# Nanobody variants against a Roseobacteraceae DNA protection during starvation protein

Target, DNA protection during starvation protein from Roseobacteraceae: MKSNSVKEDTLAAVLGKVFRLYVQSHCYHWNVEGPNFRNMHAMFETQYQTLNGFIDAIAERLRVLGIKAPASLDELLALSNATQVSTAQTTDEMLTNHCADFQRFIDVLRNAIQVLDDVRDDGTVGILSDILKWCEKEHWMMSATMK

Starting nanobody, numbered sequentially along the chain: EVQLVESGGGLVQPGGSLRLSCAASGRPLAGFRNAWYRQAPGKGRELVAGIAVFGSTDYADSVKGRFTISRDNAKNTLYLQMNSLRPEDTAVYYCVALDIVPIDPGGSYPEDSEYWGQGTLVTVSS

All structures and effects on binding described here are computed, not measured.

(1) The starting nanobody is the first working design. A variant with p.Phe54Thr and p.Ser56Asp in CDR2 and p.Ile100Ser in CDR3 ranks worse. Losing two large hydrophobic side chains may contribute, but neither design is placed reliably on the target, so contacts cannot confirm this.

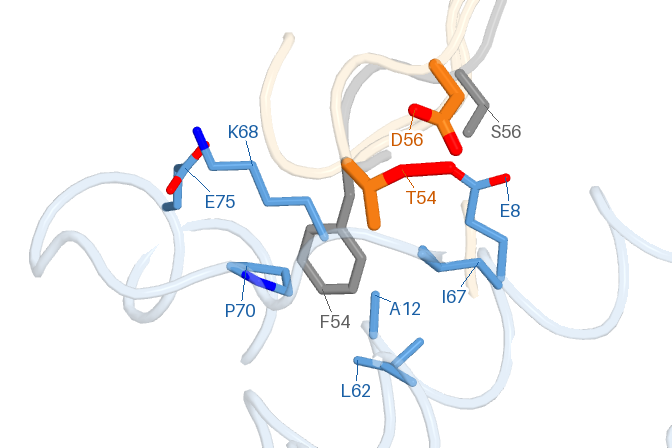
Changes p.Phe54Thr and p.Ser56Asp with target Glu8, Ala12 and Leu62, showing old side chains in gray, new ones in orange and target residues in blue. Here and below, any dashes link polar atoms that lie close in one sampled model; some don't hold up in repeat predictions, and the text doesn't count them.

(2) With p.Gly106Trp and p.Gly107His in CDR3, computed binding stays about level. Two flexible glycines give way to bulky rings, yet the binding mode remains uncertain, and the changes are not kept.

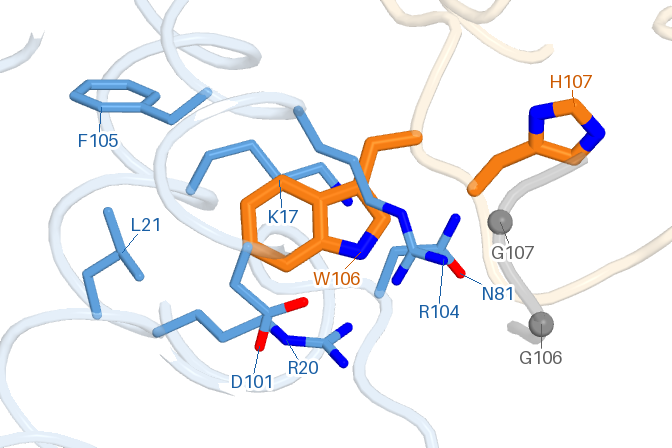
Changes p.Gly106Trp and p.Gly107His with target Lys17, Arg20 and Phe105.

(3) Combining p.Phe54His and p.Ser56Met lowers computed binding. CDR2 receives a more polar ring and trades a small hydroxyl group for a long nonpolar side chain, but there are no dependable contacts to interpret.

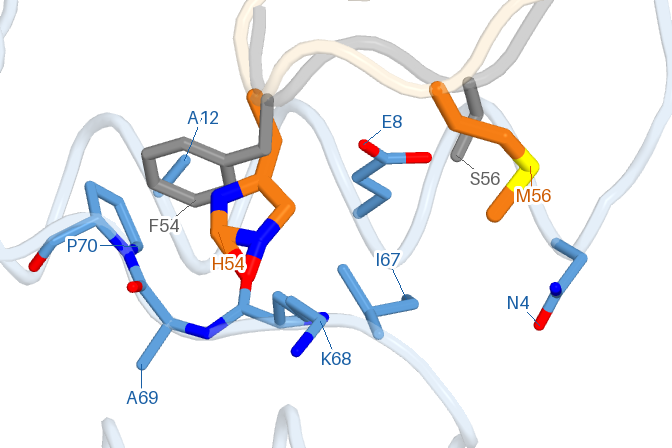
Changes p.Phe54His and p.Ser56Met with target Glu8, Ile67 and Pro70.

(4) The variant carrying p.Gly31Glu in CDR1 and p.Phe54Lys in CDR2 ranks worse. Both changes introduce charge, one at the expense of an aromatic ring. With the complex still ill defined, the cause is unresolved.

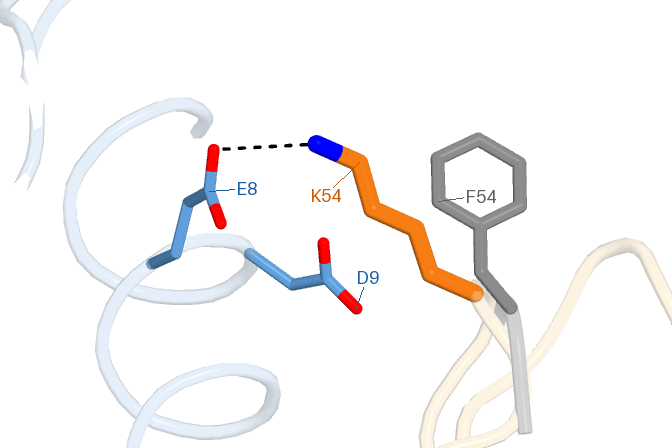
Change p.Phe54Lys with target Glu8 and Asp9.

(5) With one change in each CDR, p.Arg33Pro, p.Phe54Trp and p.Ile103Val, computed binding goes down. Proline restricts the backbone, tryptophan adds bulk and valine removes a little, but no trustworthy pose shows which matters.

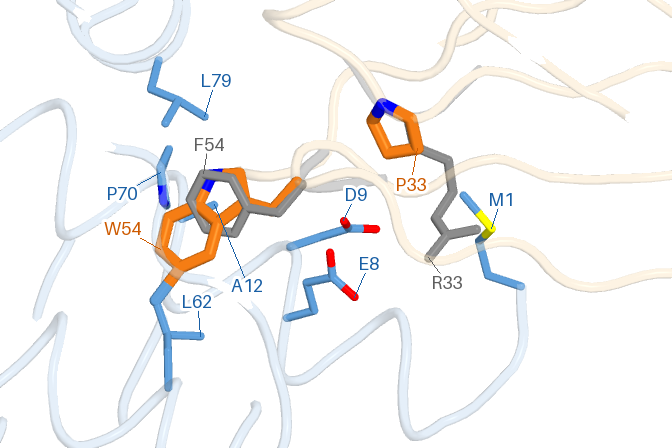
Changes p.Phe54Trp and p.Arg33Pro with target Asp9, Leu62 and Pro70.

(6) The CDR3 set p.Ile100Lys, p.Ile103Asp and p.Pro105Asp ranks worse. Replacing three nonpolar residues with charged ones may make the loop harder to bury, an inference from chemistry alone because its placement is uncertain.

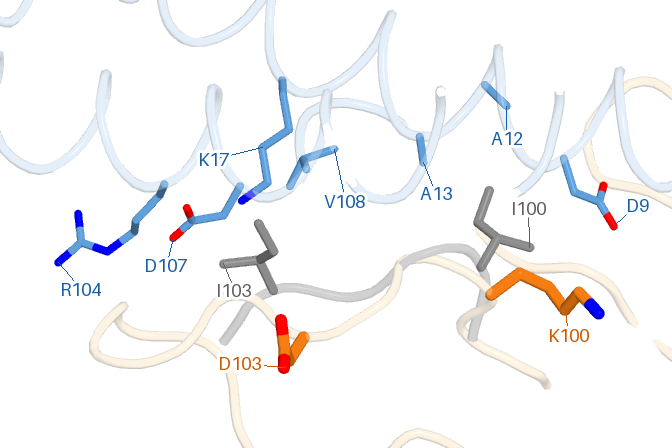
Changes p.Ile100Lys and p.Ile103Asp with target Ala12, Ala13 and Val108.

(7) Pairing p.Arg33Phe with p.Asp58Glu reduces computed binding. CDR1 loses a positive charge and an acidic CDR2 side chain lengthens, with no reliable contacts to explain the drop. The starting nanobody remains the working design.

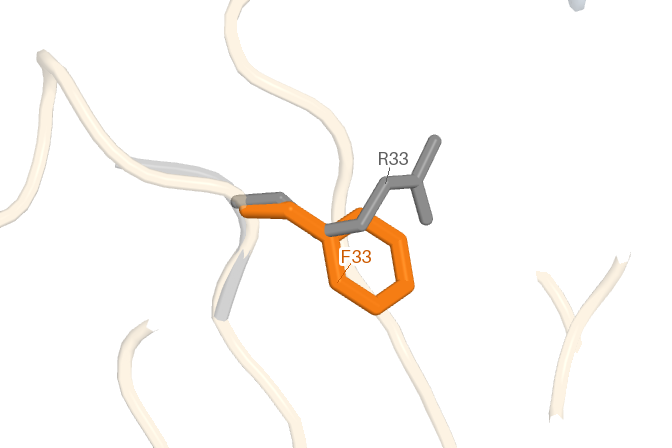
Change p.Arg33Phe, with no target residue near enough to draw.

(8) With p.Arg33His and p.Val101Asp, computed binding goes up sharply. The previously unsettled nanobody now adopts a well-defined pose. Its His33 rests against target Asp9 and hydrogen-bonds to it, while its Asp101 forms a salt bridge with target Lys17. A compact hydrogen-bonding ring and a complementary charge plausibly anchor CDR1 and CDR3, although their contributions cannot be separated. This variant becomes the working design.

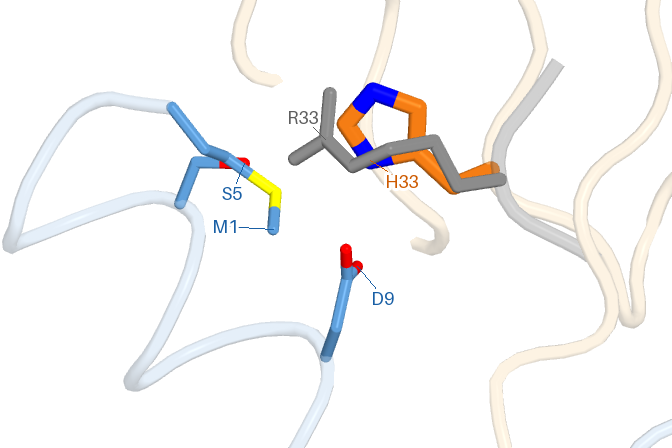
Change p.Arg33His with target Met1, Ser5 and Asp9.

(9) A variant adding p.Gly31Ile and p.Phe54Asp ranks far worse and loses the defined pose. In the working design, binder Gly31 only grazes target Ala78 and Leu79. Binder Phe54 lies among target Glu8, Ala12, Leu62, Ile67, Lys68, Pro70 and Leu79, with a backbone hydrogen bond to Glu8. Aspartate probably suits this largely nonpolar patch poorly, especially beside an acidic residue, though added bulk at position 31 may also contribute.

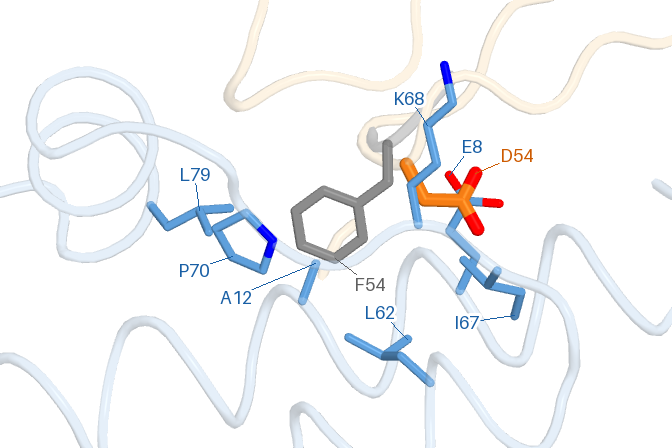
Change p.Phe54Asp with target Glu8, Leu62, Ile67 and Pro70.

(10) Computed binding falls steeply with p.Pro28Val and p.Ile100Arg. Beforehand, binder Pro28 sits against target Ala78, and binder Ile100 covers target Asp9, Ala12 and Ala13. Afterward, the nanobody has no reliable placement. The two alanines under position 100 offer little to a long, charged arginine, which may outweigh any attraction to Asp9. Losing the proline could also loosen CDR1.

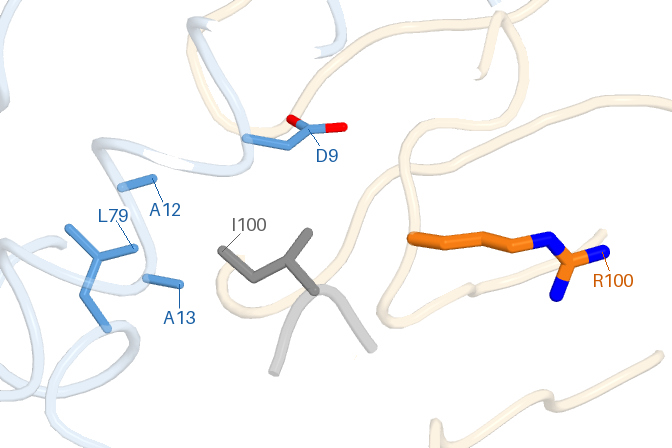
Change p.Ile100Arg with target Asp9, Ala12 and Ala13.

(11) Together, p.Ser56Gly and p.Asp58Arg rank far worse, leaving the binding mode uncertain. In the working design, binder Ser56 hydrogen-bonds to target Glu8 and binder Asp58 lies against target Lys2. Glycine removes the hydroxyl, and arginine would put a positive charge beside the lysine. Either could account for the decline.

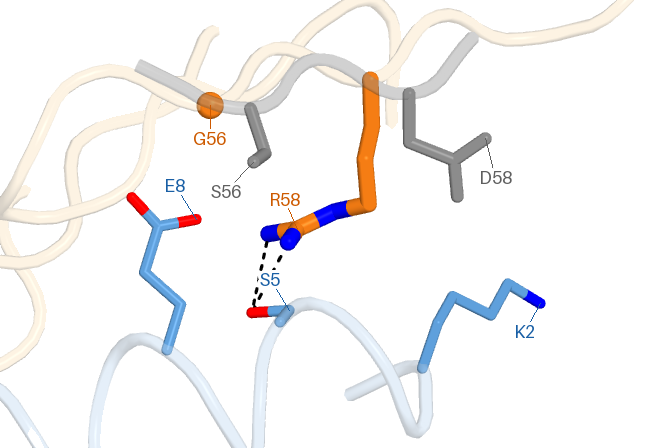
Changes p.Asp58Arg and p.Ser56Gly with target Lys2, Ser5 and Glu8.

(12) At the same positions, p.Ser56Tyr and p.Asp58Tyr send computed binding far down. No dependable pose replaces the one that engages target Glu8 and Lys2. Tyrosine can hydrogen-bond, but it is probably too large to stand in for serine and lacks aspartate's charge. Variant 8 remains the working design.

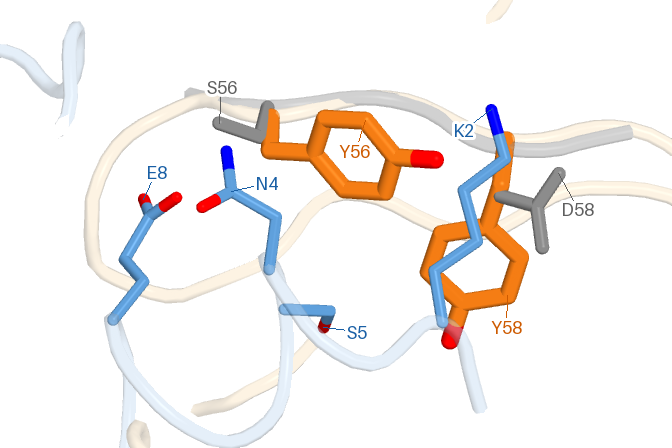
Changes p.Ser56Tyr and p.Asp58Tyr with target Lys2, Asn4 and Glu8.

(13) The CDR3 pair p.Pro102Asn and p.Asp104Thr ranks far better. Binder position 102 makes no consistent target contact before or after. Binder Asp104 gives up a salt bridge with target Arg104, and the threonine only brushes target Asn111 and Val115. The pose shifts, however: binder Asp101 gains a hydrogen bond to target Asn81, and binder Pro105 settles against target Gln114. Meanwhile, binder Ile103 stops packing against target Asn111, and binder Lys64 approaches the like-charged target Lys2. The gain may therefore reflect a reseated loop more than direct contacts from either new side chain. Both changes are carried forward.

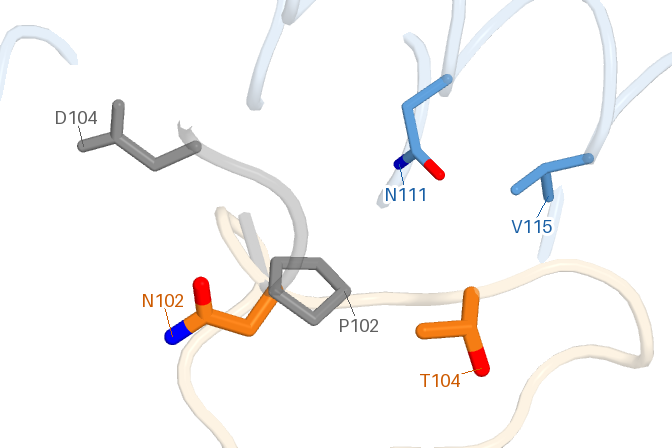
Changes p.Asp104Thr and p.Pro102Asn with target Asn111 and Val115.

(14) Adding p.Val53Ala, p.Phe54Leu and p.Thr104Leu raises computed binding. Binder Ala53 keeps valine's packing and backbone hydrogen bond with target Asp9 but no longer reaches Ala12. Binder Leu54 retains the backbone hydrogen bond to target Glu8 and the packing against Glu8, Ala12, Leu62, Ile67 and Pro70, giving up Lys68 and Leu79. Binder Leu104 only skims target Val115, and binder Lys64 is no longer close to target Lys2. Smaller nonpolar residues may seat CDR2 more comfortably, and reduced repulsion may help, but no change is isolated. All three enter the working design.

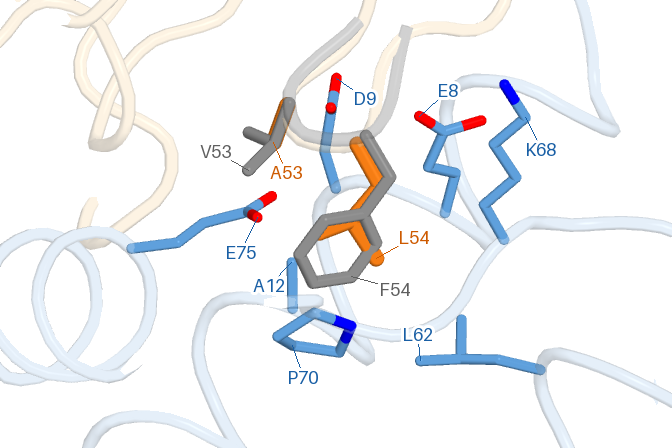
Changes p.Phe54Leu and p.Val53Ala with target Glu8, Asp9, Ala12 and Leu62.

(15) The variant with p.Ala52His, p.Ile103Leu and p.Tyr109Leu ranks far worse. Where binder Ala52 touches only target Glu8, histidine also meets Ser5 and Asp9, hydrogen-bonding to the latter. Binder Leu103 keeps the backbone hydrogen bond to target Asn111 but loses isoleucine's contact with Val6. Binder Leu109 preserves neither tyrosine's packing against target Met1 nor its hydrogen bond to Asp9. Elsewhere, binder Ala53 stops packing against target Asp9, and binder Gly106 loses its backbone hydrogen bond to target Asp118. These losses apparently outweigh the histidine's new contacts, and the changes are dropped.

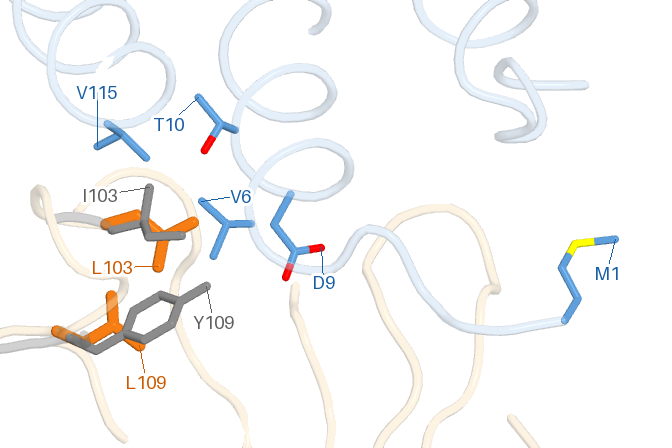
Changes p.Ile103Leu and p.Tyr109Leu with target Met1, Val6 and Asp9.

Variant 14 is the best overall and ranks far better than the start. It carries p.Arg33His, p.Val53Ala, p.Phe54Leu, p.Val101Asp, p.Pro102Asn and p.Asp104Leu.

Final sequence: EVQLVESGGGLVQPGGSLRLSCAASGRPLAGFHNAWYRQAPGKGRELVAGIAALGSTDYADSVKGRFTISRDNAKNTLYLQMNSLRPEDTAVYYCVALDIDNILPGGSYPEDSEYWGQGTLVTVSS

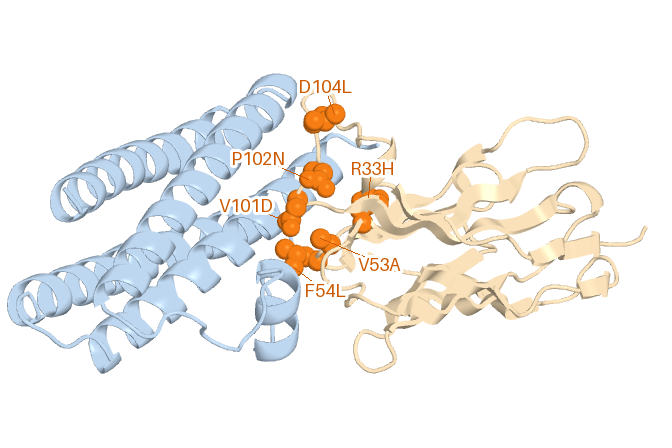
The final complex, with the target pale blue, the binder pale orange and side chains that differ from the start as orange spheres.

The predictions favor a binder that surrounds target Glu8 and Asp9 with hydrogen bonds, here from His33, Ser56, Tyr109 and backbone contacts at positions 53 to 55. They also favor nonpolar side chains alongside: binder Leu54 on the target patch of Ala12, Leu62, Ile67 and Pro70, Ile100 over target Ala12 and Ala13, Ile103 on target Val6, and Pro28 on target Ala78. Acidic binder residues at 58 and 101 complement target Lys2 and Lys17, respectively, while binder Pro105 and Gly106 extend the interface to target Gln114, Val115 and Asp118.

The predictions disfavor polar or charged replacements at binder positions 54 and 100, bulky residues at 56, loss of the acid at 58 and removal of Tyr109. A salt bridge from binder position 104 appears dispensable. Because every variant combines changes, each of these single-position preferences remains an inference.